Client: What are we starting from, and how does it sit?

Consultant: The target is the Death on curing protein from Micromonosporaceae, possibly just one domain of it: MDLIDQHERDAAEHLAAHGLRVDAGCVPIVRDILIRETRHEADFYAGTGTVPGNTELMRICAVQLWHAGAVEDALLLSRARGTSMDATGAIDAELMLGAGVARTQEYVSALRTDEARQILDEIAWV

The starting design is a 74-residue minibinder: MDFEELVERFPRRLGSPASEKDLRRALLAIVNYAAPSPRTRNPFDSEEEAREYLIEELGLTEEEADEFLRLLLR

This is the structural model for those sequences.
């Protein structure tokens, strides 16, 4: 089984196990998976890892977090999007807005960081 | 539910490993319908279009397509 086929299988299994509207108790599991795959993608393109992140699985996790609607997840999703062109394509900027545009802008603006400024730029065109 | 349980719920109309791959890809493509994304609408504009794809292209029965969508969009 090649890597692409394995990534599609892993993403489908995750989706079958949890659905798109995951139980509240499973949201931390979704975050952990997204963080793990984000690290794999970042390490791969930095030349320190040998296996890229599963961008199909990252997209499923992003949709699940969008439904969950926690405003803090905009940070996780922005970091995931920024790892590669494939990750940017898999995670559309709209998925950072599960808590809504106004609430996300308010939360992110209050952080007053370079990361926050980048997120505000990303969502300005949504 | 794991992936093998999902595959067994939806009979293999093609009788080959390619049909499992097609089912996996359909499952992942239908996610695009359920999310607010520029790419979300690409294969389908409505649940009816997604249902029709499952029946006509993947060979599912009406009951199987309804269960697939219910499981995916829950």
């Amino acid at each position: 089984m090649d890597l692409i086929d394995q990534h599609e299988r892993d993403a489908a299994e995750h989706l079958a196990a949890h659905g798109l509207r995951v139980d509240a108790g499973c949201v931390p599991i979704v975050r952990d998976i997204l963080i793990r795959e984000t690290r794999h993608e970042a390490d791969f393109y930095a030349g320190t890892g040998t296996v890229p992140g599963n961008t199909e699985l990252m997209r499923i996790c992003a949709v699940q977090l969008w439904h969950a609607g926690a405003v803090e997840d905009a940070l996780l999703l922005s970091r995931a999007r920024g790892t590669s062109m494939d990750a940017t394509g898999a995670i559309d900027a709209e998925l950072m807005l599960g808590a809504g545009v106004a609430r996300t802008q308010e939360y992110v603006s209050a952080l007053r960081t370079d990361e926050a400024r980048q997120i505000l730029d990303e969502i300005a065109w949504v | 539910m794991d992936f093998e349980e999902l595959v067994e719920r939806f009979p293999r109309r093609l009788g080959s490993p390619a049909s499992e791959k097609d089912l996996r890809r359909a499952l992942l493509a239908i996610v695009n319908y359920a999310a607010p994304s520029p790419r979300t609408r690409n294969p389908f504009d409505s649940e009816e279009e997604a249902r029709e794809y499952l029946i006509e292209e993947l060979g599912l029965t009406e009951e199987e397509a309804d269960e697939f969508l219910r499981l995916l969009l829950r």

Nothing here is measured; structures and effects on binding all come from a model. The binder lays its second helix across target helices, with charged contacts at one end and mostly nonpolar ones farther along. Its first and fourth helices and the loop after the second add flanking contacts. Each variant is compared with the parent sequence, the best design up to that point.

Client: Binder R24 forms a salt bridge with target D5 and lies against A12 and the like-charged R9. Binder S37 grazes target D92 and E94. Weaker or stronger with R24H and S37D?

Consultant: Predicted weaker, with no reliable pose. Losing the bridge or adding an acid near acids could each hurt, but this variant cannot separate them.

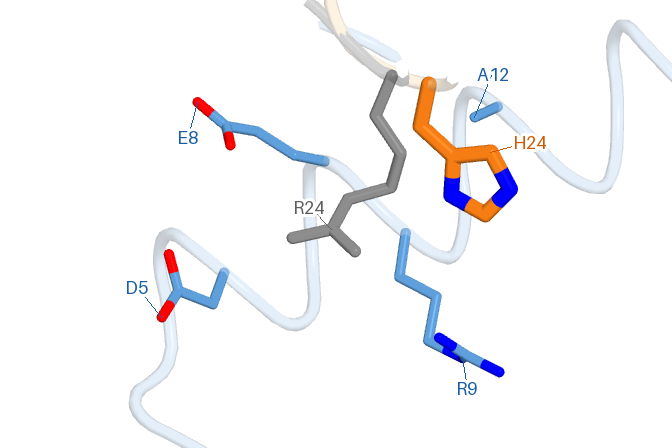
R24H near target D5, E8, R9 and A12, with the old side chain gray, the new orange and target residues blue. These views use one predicted model apiece and draw its polar contacts as dashes; only those that persist from model to model count as bonds in the text.

Client: Binder L71, in the fourth helix, only brushes target G19. What does L71A do to the complex?

Consultant: It is predicted to weaken it, leaving the placement uncertain. So faint a contact doesn't explain that; the leucine may support the binder's own fold.

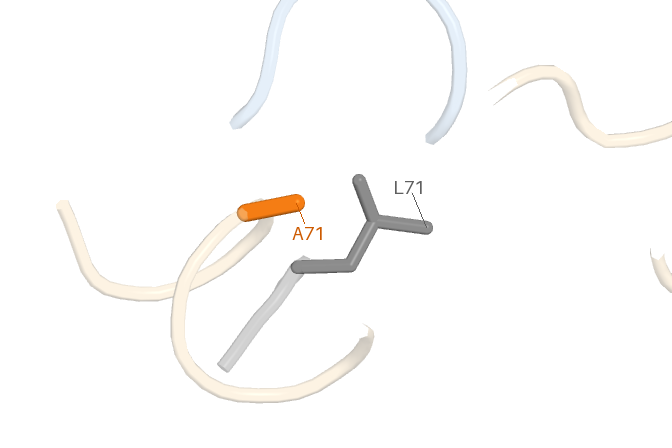
L71A, with no target residue close enough to draw.

Client: Binder A34, in the second helix, hydrogen-bonds through its backbone to target H67. Suppose I claim A34E binds better. Do you agree?

Consultant: I disagree; it is modelled to bind worse and finds no clear pose. Glutamate may be too large, or costly to shield from water here.

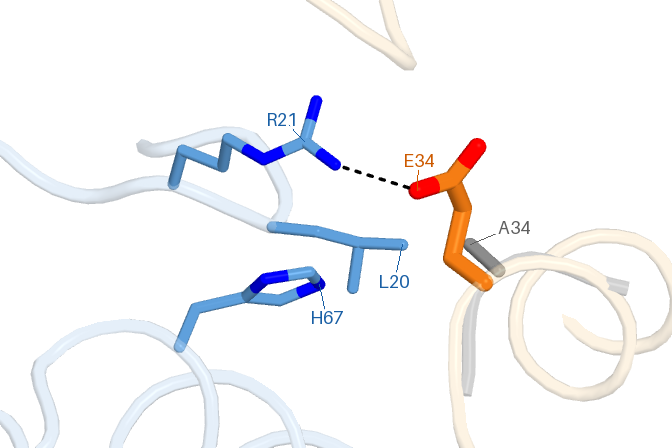
A34E with target L20, R21 and H67.

Client: Binder L28, in the same helix, rests on target E8, A11 and I60. Is L28G weaker or stronger?

Consultant: Weaker in the prediction, with no dependable docking. Glycine removes the packing side chain and probably loosens the helix.

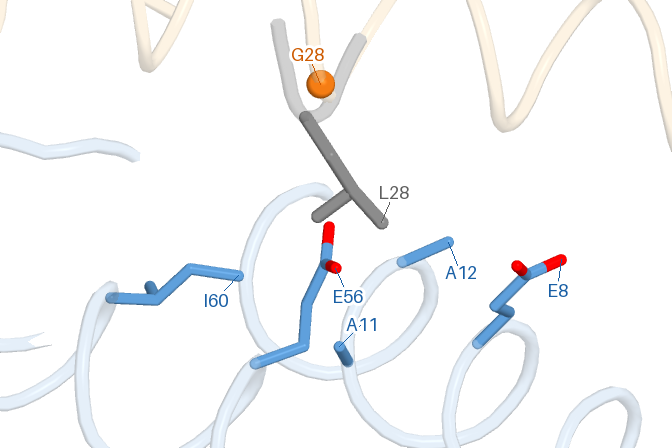
L28G with target E8, A11, A12, E56 and I60.

Client: Back at binder A34, with its backbone bond to target H67, what does A34I do?

Consultant: It weakens the computed binding, and the pose is uncertain. Charged and nonpolar replacements both fare worse, which suggests a shortage of room.

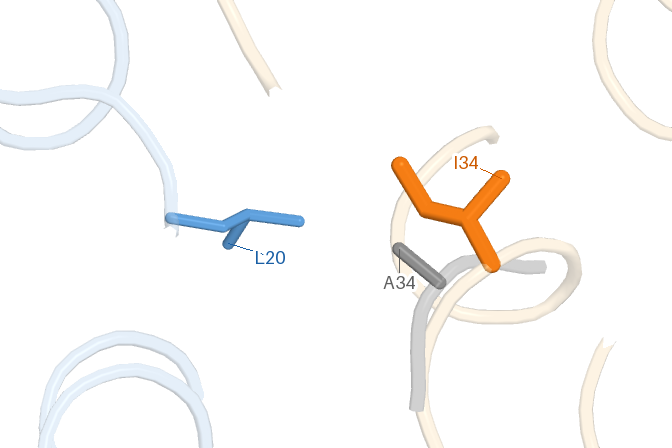
A34I beside target L20.

Client: Binder L6, in the first helix, skims target A16, and L72, in the fourth, leans on target L15. Would you agree that L6K with L72P binds better?

Consultant: No, it is expected to bind worse, with no settled pose. Proline could distort its helix, or lysine could disturb nonpolar packing; either may be responsible.

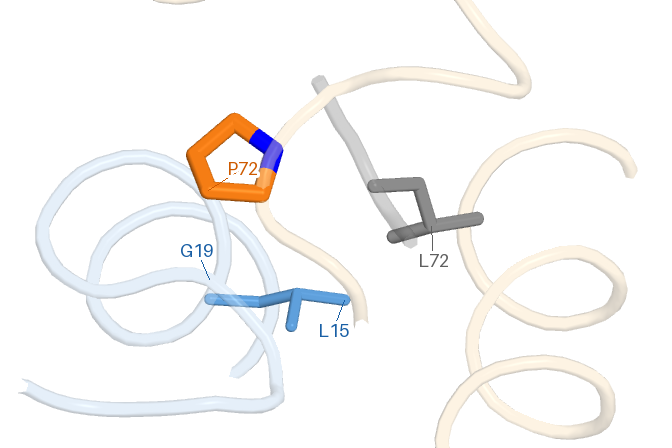
L72P overlaid on the parent's pose, with target L15 and G19.

Client: Binder E4, in the first helix, makes a salt bridge with target R9. Weaker or stronger with E4K?

Consultant: Neither, by prediction, so the swap isn't kept. The lysine makes no lasting target contact. The bridge seems dispensable, perhaps because water competes for it.

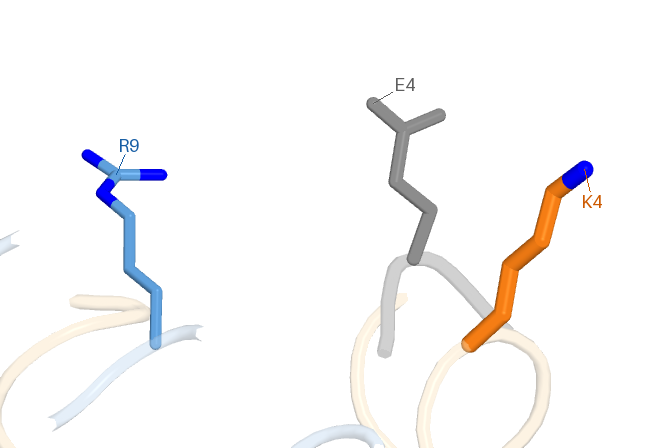
E4K near target R9.

Client: Next door, binder F3 lies on target A12 and E13. How does F3R affect the complex?

Consultant: Nothing notable is predicted, and the parent sequence stands. Arginine keeps the E13 contact and loses A12. Its charge may suit the glutamate enough to offset the lost packing.

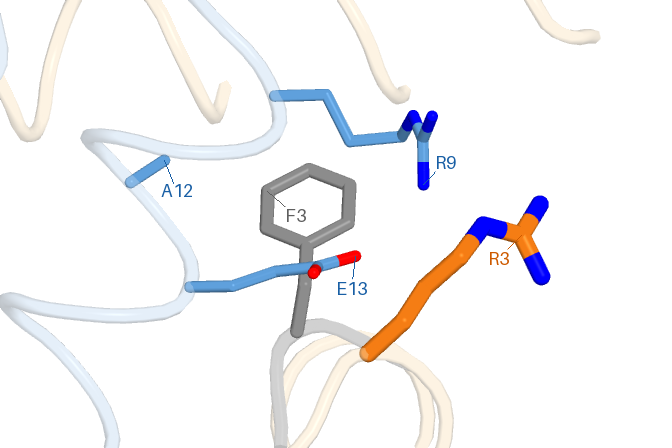
F3R with target R9, A12 and E13.

Client: Binder L27, in the second helix, sits against target A12 and L15. I propose that L27M is a better binder. Agreed?

Consultant: Agreed, it is predicted to bind better and becomes the parent sequence. Methionine keeps both contacts and adds target A16. Its longer, flexible chain probably covers more of this nonpolar patch.

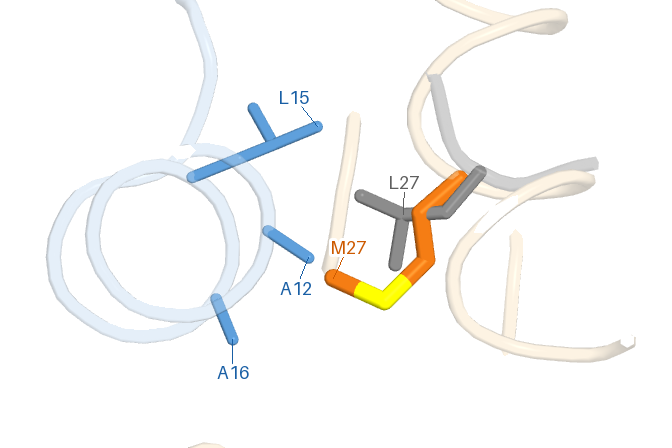
L27M with target A12, L15 and A16.

Client: A helical turn along, binder V31 now nestles among target L15, L20, I60 and V63. Is V31E weaker or stronger?

Consultant: Far weaker in the model, with no trustworthy pose. Burying a charge among those hydrocarbon side chains is the likely cost.

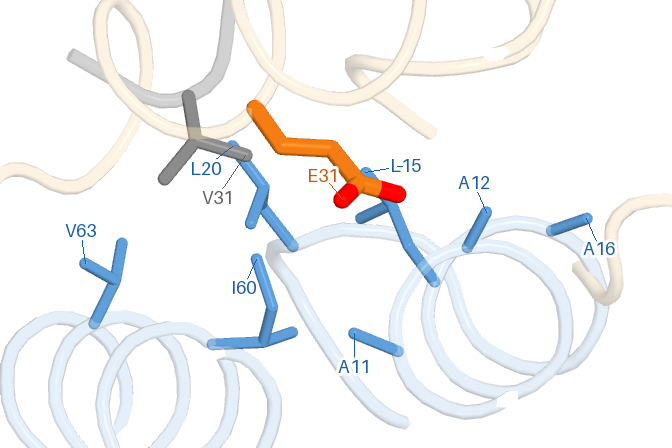
V31E overlaid on the parent's pose, with target residues including L15, L20, I60 and V63.

Client: In the following loop, binder P36 rests against target W66, E94 and L95. What does P36H do?

Consultant: It greatly weakens predicted binding, and no clear placement emerges. Proline's compact ring probably fits against the tryptophan while stiffening the loop, which histidine would not reproduce.

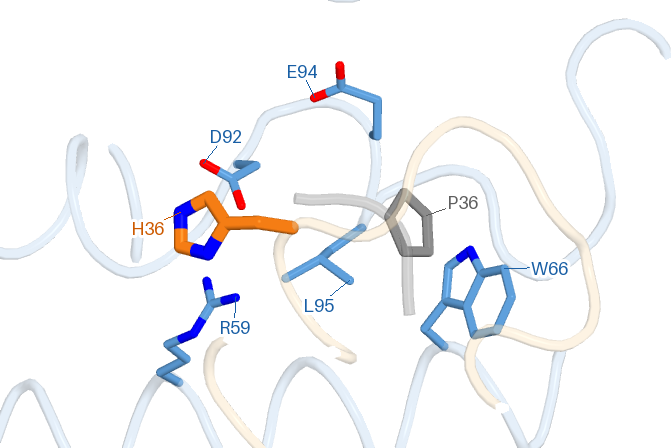
P36H overlaid on the parent's pose, with target R59, W66, D92, E94 and L95.

Client: In this parent sequence, binder S37 hydrogen-bonds to target R59. Say I claim S37D alone binds better. Agree or disagree?

Consultant: Disagree; it is computed to bind worse, without a reliable pose. Aspartate could pair with R59, but repulsion from nearby target D92 may outweigh that.

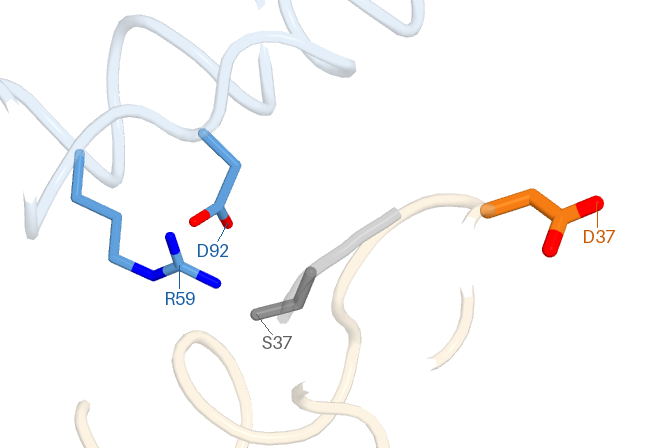
S37D overlaid on the parent's pose, with target R59 and D92.

Client: And S37E, replacing that same serine bonded to target R59: weaker or stronger?

Consultant: Much weaker, the model predicts, and again the docking is uncertain. Both acids do poorly, consistent with repulsion, and the longer one may also crowd the site.

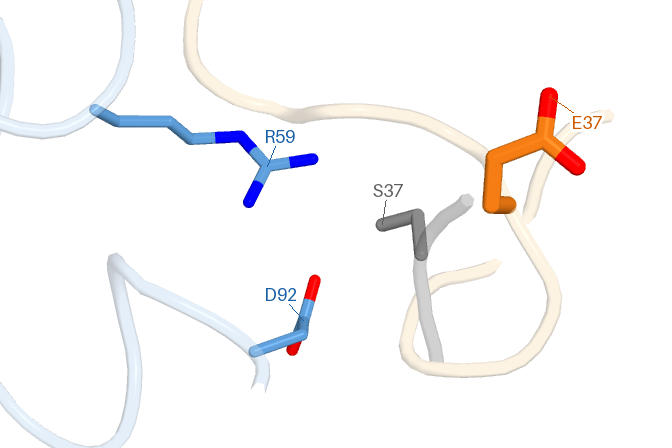
S37E overlaid on the parent's pose, with target R59 and D92.

Client: Binder E20, in the second helix, forms a salt bridge with target R9. Binder L72 touches target L15 and shares a backbone hydrogen bond with L20. What do E20Q and L72K do together?

Consultant: They sharply weaken the modelled complex, leaving no convincing pose. One removes a charge pair and the other puts a charge by nonpolar residues, so I can't single out either.

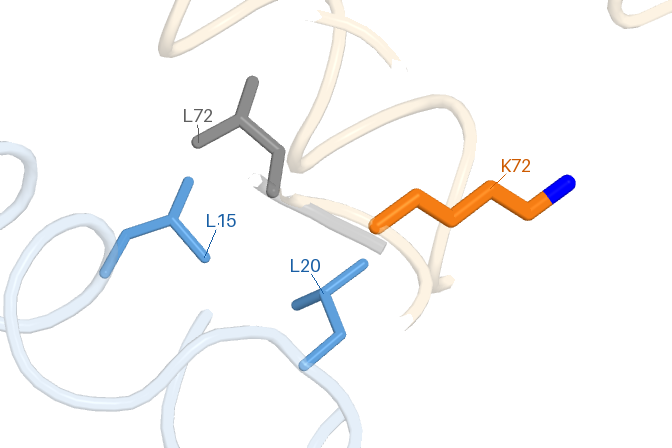
L72K overlaid on the parent's pose, with target L15 and L20.

Client: Take binder L72 again, against target L15 and backbone-bonded to L20. My claim is that L72V binds better. Agreed?

Consultant: Yes, it is expected to bind better, and it joins L27M in the parent sequence. Valine only grazes target L15 and L20, so the contacts don't explain the gain. A smaller nonpolar side chain may let neighbours settle.

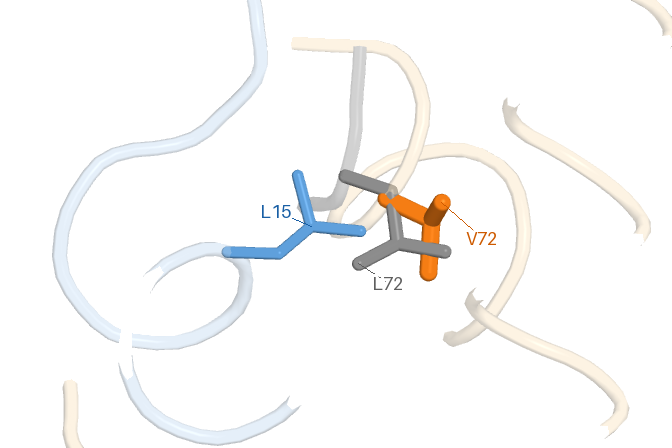
L72V beside target L15.

Client: Binder L28 still lies on target E8, A11 and I60. Weaker or stronger with L28P?

Consultant: Predicted far weaker, with no definite pose. Proline lacks a backbone hydrogen-bond donor and probably kinks the main binding helix.

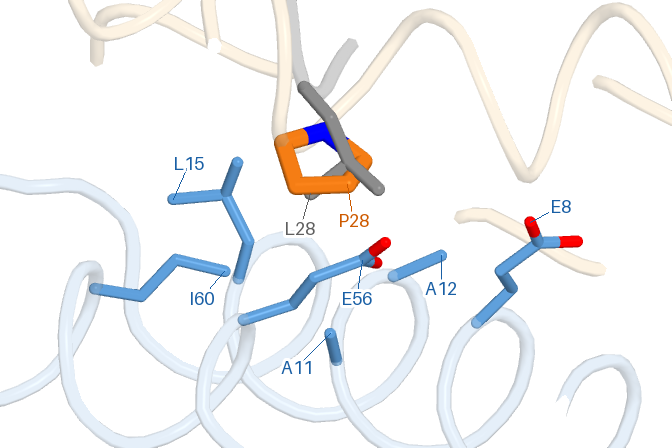
L28P overlaid on the parent's pose, with target E8, A11, A12, L15, E56 and I60.

Client: What does L28F do at that same spot on target E8, A11 and I60?

Consultant: It greatly strengthens the predicted complex and is carried forward. Phenylalanine keeps those contacts and adds target A12. Its broad ring probably fills space that leucine only partly occupies and glycine or proline leaves open.

Elsewhere, binder R24 gains a salt bridge with target E8, V72 a backbone bond with L20, and R74 a hydrogen bond to the backbone of A17. Binder L73 loses its backbone bond to target R21.

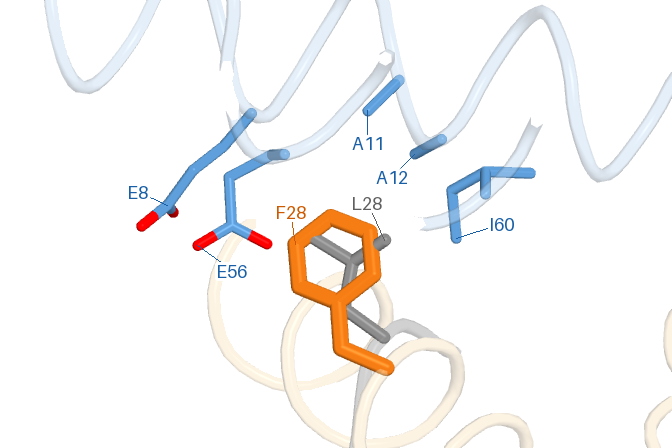
L28F with target E8, A11, A12, E56 and I60.

Client: Binder D2, in the opening loop, has no lasting target contact, and F3 now rests on target A12 alone. Would you agree that D2T with F3Y binds better?

Consultant: I agree; the pair is predicted to bind better and is kept. Threonine brushes target E13. Tyrosine lies against target R9, A12 and E13, and its backbone hydrogen-bonds to E13. Binder M1 also gains packing against target A16, and L73 recovers its bond to R21. Wider ring contact could help, as could removing an acid near E13, but neither swap is isolated.

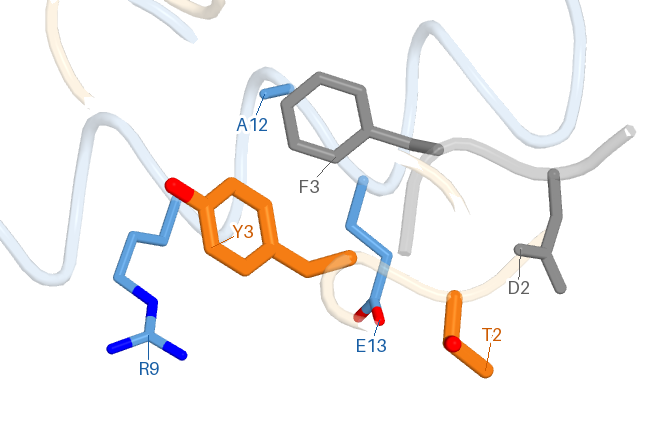
F3Y and D2T with target R9, A12 and E13, the old binder overlaid on the new pose.

Client: Which design comes out best overall?

Consultant: The one carrying D2T, F3Y, L27M, L28F and L72V: MTYEELVERFPRRLGSPASEKDLRRAMFAIVNYAAPSPRTRNPFDSEEEAREYLIEELGLTEEEADEFLRLVLR

It is predicted to bind far better than the start, with a confidently modelled interface.

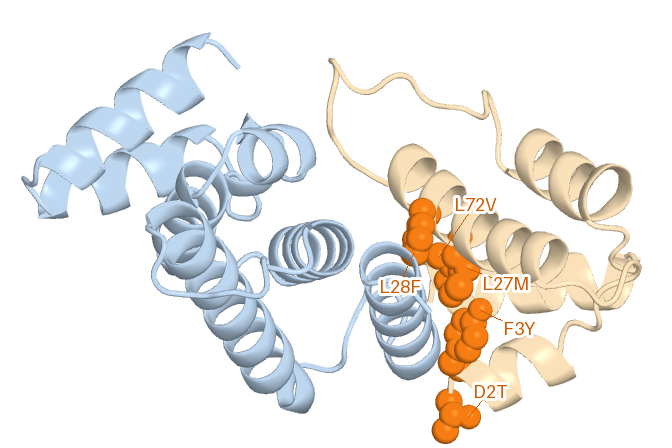
The final complex, target pale blue and binder pale orange, with side chains changed from the start as orange spheres.

Client: So what does this target want from a binder?

Consultant: The predictions favor a nonpolar face on an intact second helix: methionine at binder 27 over target A12, L15 and A16, a large ring at 28 between A11 and I60, and valine at 31 against L15 and L20. They favor alanine at 34, proline at 36 against target W66, serine at 37, leucine at 71 and the smaller valine at 72.

Around that core, binder R24 and R25 pair with target E8, N32 bonds to R59, and the tail hydrogen-bonds along the target backbone from A16 to R21, though no single swap tests these bonds. Binder positions 3 and 4 look more forgiving, with tyrosine at 3 favored alongside threonine at 2.

The predictions argue against glycine or proline at 28, a buried acid at 31, bulk at 34, histidine at 36 and acids at 37.